The target was a DMP19 family protein from Methylomicrobium lacus: MADLIDTTVDKLIRRGFDPMRSPFAHKVAVMLVTAQGIIDNGGFEYLFGNPFHQETRLEDFIAVYEAVGAAKSAEAFQVALTRWREGLSDFESLDAVLWANSEANYKKLDEYIVNHESEYV

The starting binder was a 117-residue nanobody (VHH): QVQLAESGGGLVQPGGSLRLSCSASGGIILLDYMGWYRQAPGKQRELVASIFIILGGITNYADSVKGRFTISRDNVEKRVYLEMNNLKPEDTAVYYCNAKRRRVSYWGQGTQVTVSS

The site was largely helical. It combined acidic target residues (D3, D6, D10, D40) with a nonpolar surface (V9, F17, V33, I38, F52), and all three CDR loops of the binder touched it. Residues are numbered sequentially along each chain, not by an antibody scheme. Every structure and binding outcome described here was computed rather than measured.

The first mutant carried G57S in CDR2, where the binder's glycine had no lasting contact with the target. The predicted interface was better than that of the starting design, and the mutant became the running best. S57 made no lasting contact either, although binder I29 gained packing against target T7. The contacts did not explain the improvement; serine may have restricted a flexible loop.

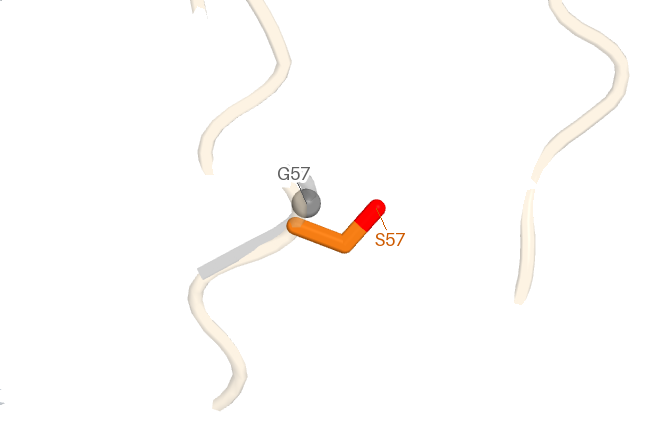
Close-up of G57S, with the old side chain in gray and the new one in orange; target residues, blue in close-ups, are too distant to be drawn here. These views use one predicted model apiece and draw its polar contacts as dashes; some don't hold up in repeat predictions, and the text doesn't count them.

I29L, Y33F and R103P were introduced together. Binder I29 had rested on target A2, D6, T7 and D10, Y33 had grazed target N41, and R103 had formed a salt bridge with target D40. The complex was predicted to bind far less tightly than the running best. L29 kept only D6, F33 packed against N41, and P103 had no stable partner. Binder L31 replaced L30 against target D6 and V9, and binder K100 lost its hydrogen bond to N41. A shifted CDR1 and the missing salt bridge may both have contributed.

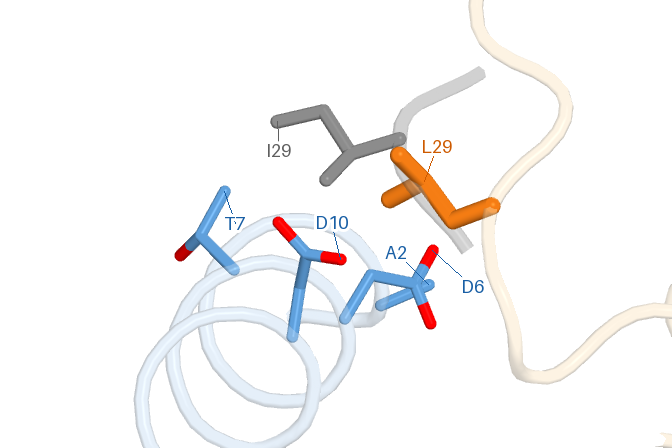
Close-up of I29L with target A2, D6, T7 and D10.

I54L altered a CDR2 residue that lay against target V33. The edit made predicted binding much weaker. L54 reached target V9 and I13 as well as V33, while binder I29 lost target T7. Leucine branches farther from the backbone than isoleucine and may have seated the loop differently, but the contacts gave no clear reason for so large a loss.

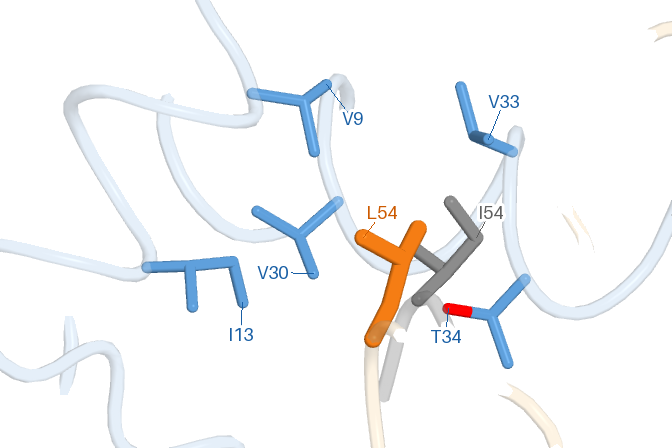
Close-up of I54L with target V9, I13, V30, V33 and T34.

R101Y replaced a CDR3 arginine that formed salt bridges with target D3 and D6. The modelled interface was much less stable after this edit. Y101 packed against D6 and hydrogen-bonded to it, but binder R102 lost its own salt bridge to D6, and binder I29 left target D6 and T7. A neutral hydrogen bond was probably a poor substitute for positive charge beside these aspartates.

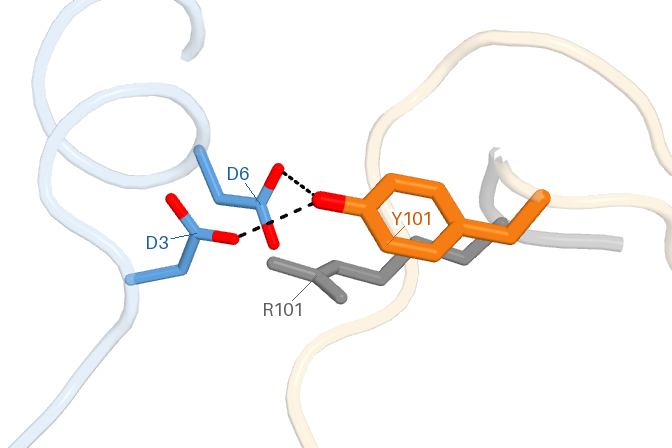
Close-up of R101Y with target D3 and D6.

The next mutant combined I29K, I54S and L55H. Binder I29 had touched target A2, D6, T7 and D10, I54 had touched target V33, and L55 had lain against target F17, T34 and F52. Incorporating these edits was predicted to reduce affinity sharply. The binder could not be placed reliably, so no new contacts could be assigned. Making three hydrophobic side chains polar plausibly removed much of the packing that located it.

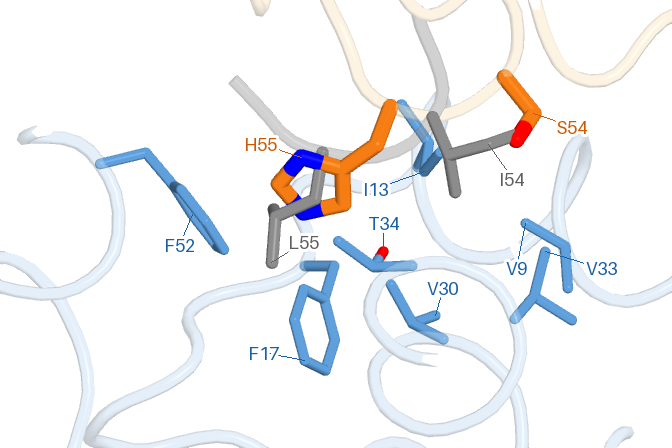
Close-up of L55H and I54S with target V9, I13, F17, V33, T34 and F52.

L30K changed the CDR1 leucine that sat against target D6 and V9. Computed binding deteriorated greatly versus the running best. K30 only brushed target D6 and D10, and binder I29 lost its packing against target D6, T7 and D10. Despite the acidic neighbours, this position appeared to need nonpolar packing more than a complementary charge.

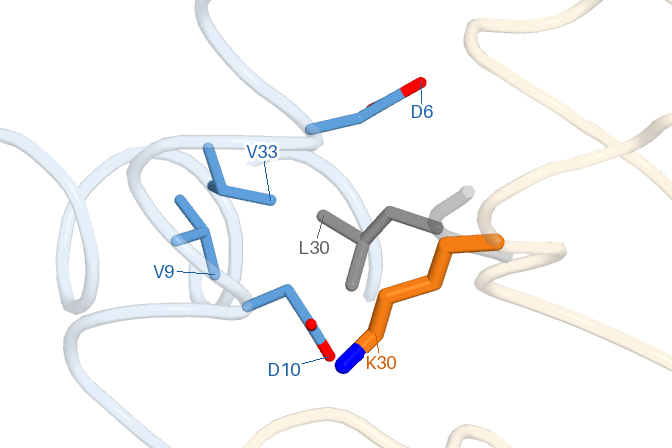
Close-up of L30K with target D6, V9, D10 and V33.

R103Y replaced the CDR3 arginine that packed against target D40 and paired with its charge. The predicted interface was worse than that of the running best. Y103 instead hydrogen-bonded to target S102 and the backbone of target E103, also resting against the latter. These contacts apparently did not make up for those lost at D40.

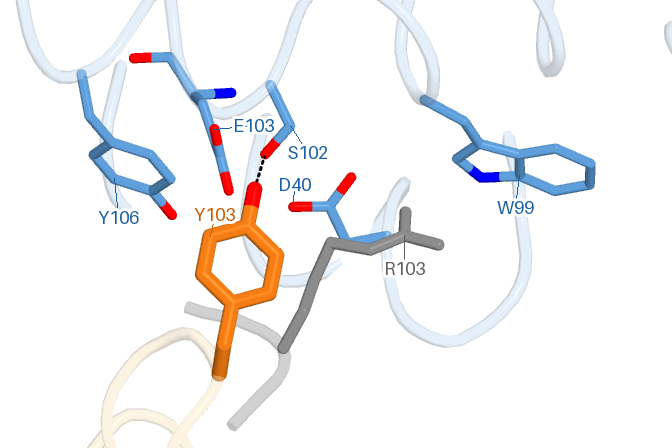
Close-up of R103Y with target D40, W99, S102, E103 and Y106.

L30Y put an aromatic ring in place of the binder leucine that touched target D6 and V9. This complex was expected to bind far less tightly than the running best. Y30 lay against target D10 instead, and binder I29 lost D6. The ring was probably too bulky to sit where leucine had.

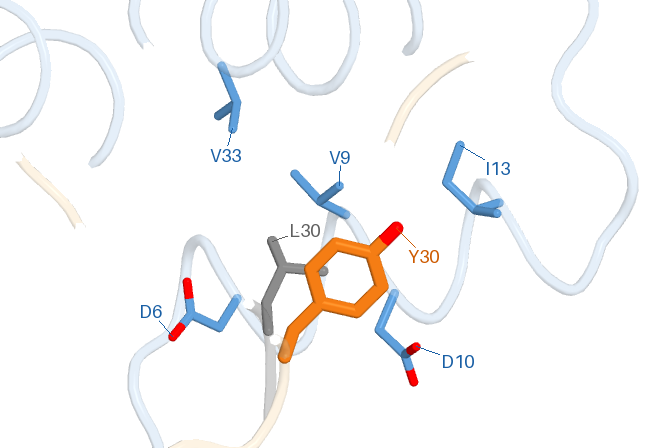
Close-up of L30Y with target D6, V9, D10, I13 and V33.

L30Y was then combined with L55I and R103K. Binder L30 had contacted target D6 and V9, L55 had contacted target F17, T34 and F52, and R103 had paired with target D40. The edits made modelled binding much weaker. Y30 touched V9, I55 kept the leucine's partners and added target V30, and K103 stayed against D40 without a salt bridge. The hydrogen bond from binder K100 to target N41 also disappeared. L30Y had been very costly alone and might have sufficed here, leaving the effects of the other edits unresolved.

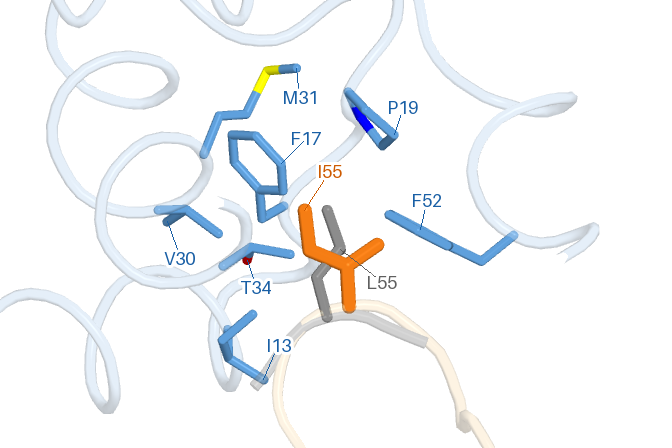
Close-up of L55I with target F17, V30, T34 and F52 among the residues drawn.

L55T placed a smaller, more polar residue where the binder's leucine met target F17, T34 and F52. The interface was predicted to be far less stable. No dependable binding orientation emerged, as with the earlier mutant containing L55H. This suggested that hydrophobic bulk at position 55 helped to anchor CDR2.

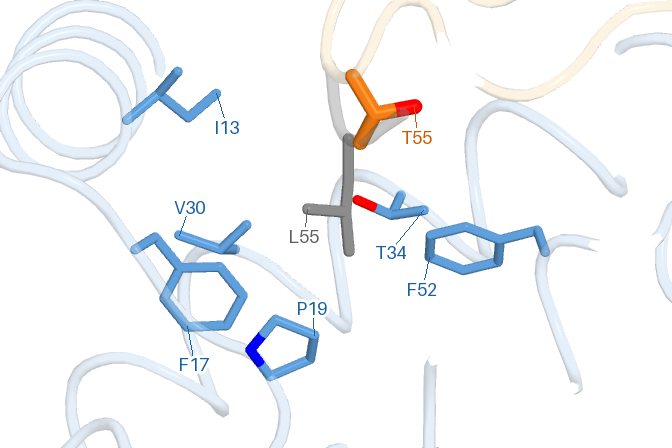
Close-up of L55T with target I13, F17, P19, V30, T34 and F52.

L30G removed the binder side chain that rested on target D6 and V9. Incorporating it was expected to reduce affinity. G30 made only glancing contact with D6, binder I29 lost target A2 and T7, and binder K100 lost its hydrogen bond to target N41. The penalty was smaller than for lysine or tyrosine, perhaps because an empty space was easier to tolerate than a charge or a large ring.

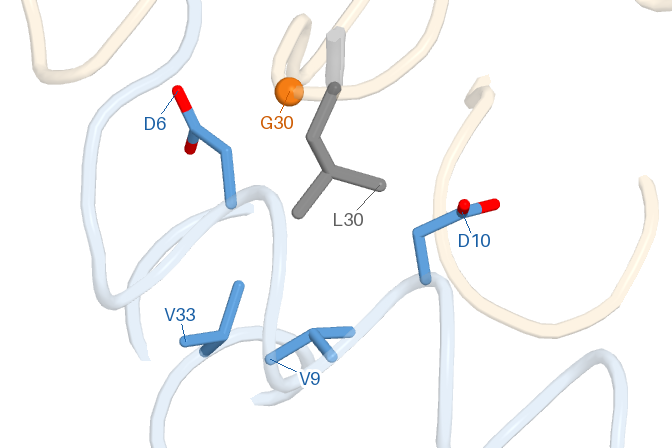
Close-up of L30G with target D6, V9, D10 and V33.

L30V shortened the same leucine, with its contacts to target D6 and V9, by one carbon. Predicted binding improved, and the mutant, carrying G57S and L30V, became the running best. Binder V30 packed against target D6, V9 and D10, and its backbone hydrogen-bonded to D6. Binder I28 settled onto target T7 and D10 as I29 withdrew from target A2, D6 and T7. The compact side chain probably let the CDR1 backbone approach the helix while preserving nonpolar contact.

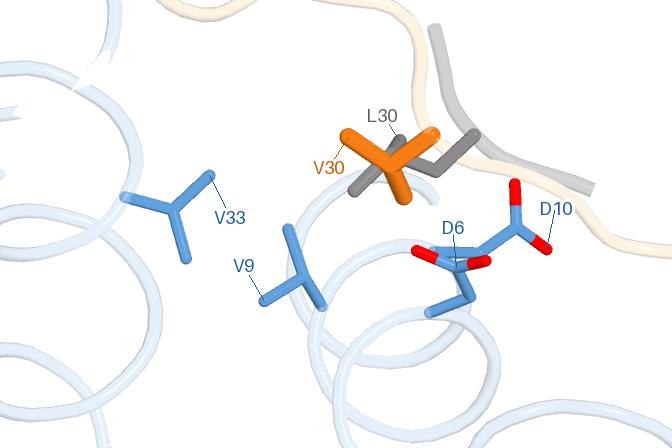
Close-up of L30V with target D6, V9, D10 and V33.

L55F enlarged the CDR2 leucine, which in this running best touched target F17, V30 and T34. The computed interface was far worse than that of the running best. F55 kept those partners and added target P19, F52 and T56. However, the hydrogen bonds from the backbone of binder V30 to target D6, and from binder R103 to the backbone of target W99, were lost. In this background, accommodating the ring may have displaced the other loops.

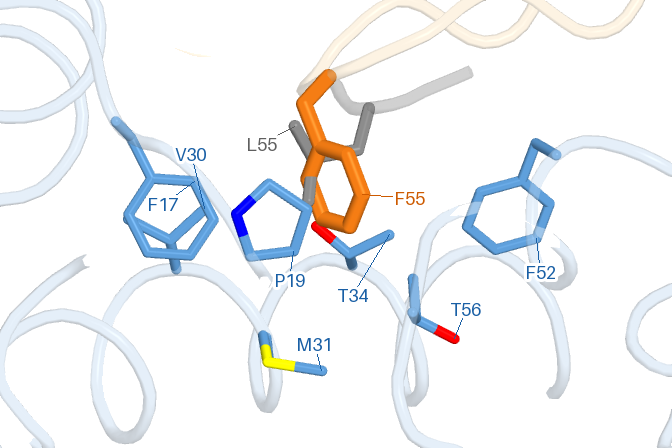
Close-up of L55F with target F17, P19, V30, T34, F52 and T56.

V30E replaced the binder valine that packed against target D6, V9 and D10 and made a backbone hydrogen bond to D6. The complex was modelled as binding far less tightly than the running best. E30 lay near the like charge of D10, the valine's contacts were gone, and binder I28 lost target T7 and D10. Repulsion from the acidic helix was the likely cause.

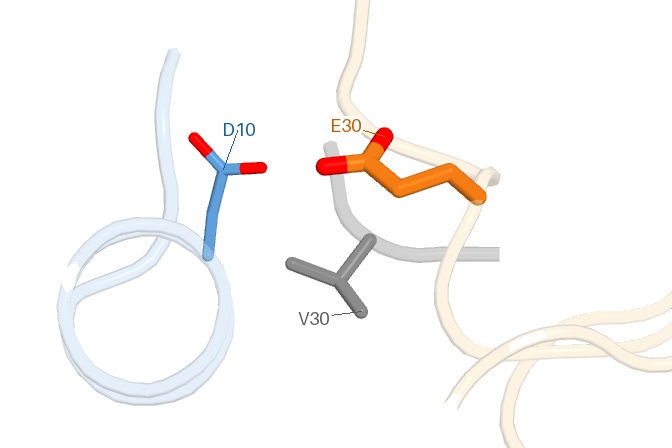
Close-up of V30E with target D10, the old binder laid onto the new pose.

I28N, Y33F and R101Y were made together. Binder I28 had touched target T7 and D10, Y33 had touched target N41, and R101 had formed salt bridges with target D3 and D6. The combination made predicted binding much weaker. N28 hydrogen-bonded to the backbone of D6, Y101 also hydrogen-bonded to that residue, and F33 added target Y46. Binder L31 took over D6 and V9 from binder V30. R101Y had been damaging alone and probably contributed. Both mutants containing Y33F showed the shift to L31, but that edit was never isolated.

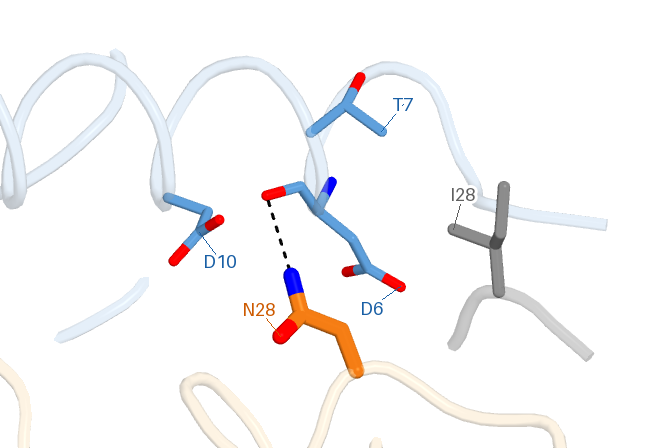
Close-up of I28N with target D6, T7 and D10, the old binder laid onto the new pose.

F52H, I53M and L55F were combined in CDR2. Binder F52 had lain against target T34, G37 and I38, I53 had no persistent partner, and L55 had touched target F17, V30 and T34. The resulting interface was predicted to be more stable, and all three edits joined the running best. H52 kept T34 and I38, M53 remained without a partner, and F55 packed against target P19, T34, F52 and T56. Binder S57 now touched target P51 and hydrogen-bonded to target E55, and binder Y33 gained I38, while binder I54, I58 and R102 lost target V33, N50 and I5, respectively. Because L55F alone had fared far worse, one or both accompanying edits evidently mattered. The smaller histidine may have let the loop settle around the new ring, although I53M could not be excluded.

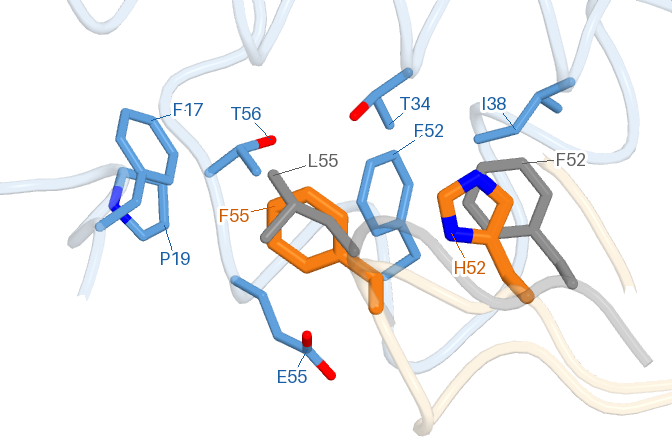
Close-up of binder edits L55F and F52H with target F17, P19, T34, I38, F52, E55 and T56.

D32E lengthened a CDR1 aspartate that rested on target G37. Incorporating it was predicted to reduce affinity greatly. E32 packed against target V33 and hydrogen-bonded to target Y106, and binder K100 regained its hydrogen bond to target N41. However, binder F55 lost target T56 and binder S57 lost target P51. The longer side chain may have fitted poorly over the glycine and disturbed CDR2.

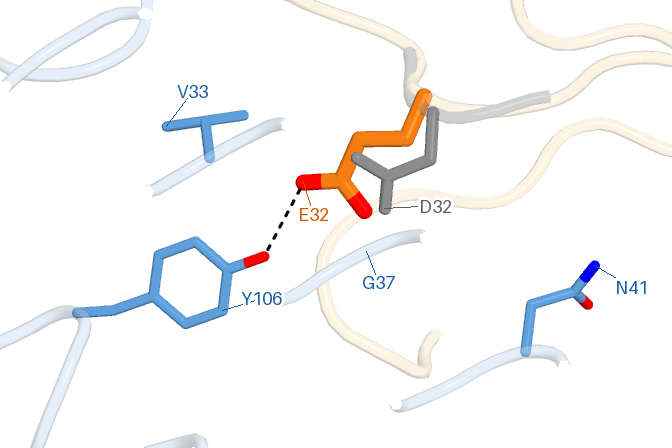
Close-up of D32E with target V33, G37, N41 and Y106.

The best design overall carried L30V, F52H, I53M, L55F and G57S. It was predicted to bind far better than the starting design, and its interface was modelled with confidence. Its sequence was: QVQLAESGGGLVQPGGSLRLSCSASGGIIVLDYMGWYRQAPGKQRELVASIHMIFGSITNYADSVKGRFTISRDNVEKRVYLEMNNLKPEDTAVYYCNAKRRRVSYWGQGTQVTVSS

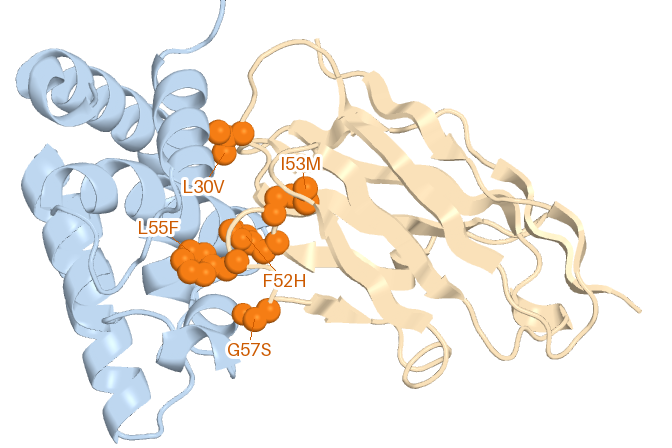
The whole final complex, with the target in pale blue, the binder in pale orange and the side chains that differ from the start as orange spheres.

Taken together, the predictions favored a binder that met the target's aspartates with positive charge and its nonpolar surfaces with closely fitted side chains. In CDR3, R101 and R102 paired with target D3 and D6, and arginine was preferred at 103, beside target D40 and W99. Framework K78 added a salt bridge to target D10. In CDR1, the favored arrangement had I28 against target T7 and D10, a compact nonpolar valine at 30 against target D6 and V9, and a short aspartate at 32 over target G37. In CDR2, it had isoleucine at 54, serine at 57 and a sizeable hydrophobic residue at 55, where phenylalanine was favored only in the company of binder H52 and M53.

The predictions disfavored charge, an aromatic ring or glycine at binder position 30, a small polar residue at 55, and tyrosine in place of R101 or R103. Even the conservative edits I54L and D32E were very costly, and extra contacts at an edited residue were a poor guide to predicted binding when contacts elsewhere gave way.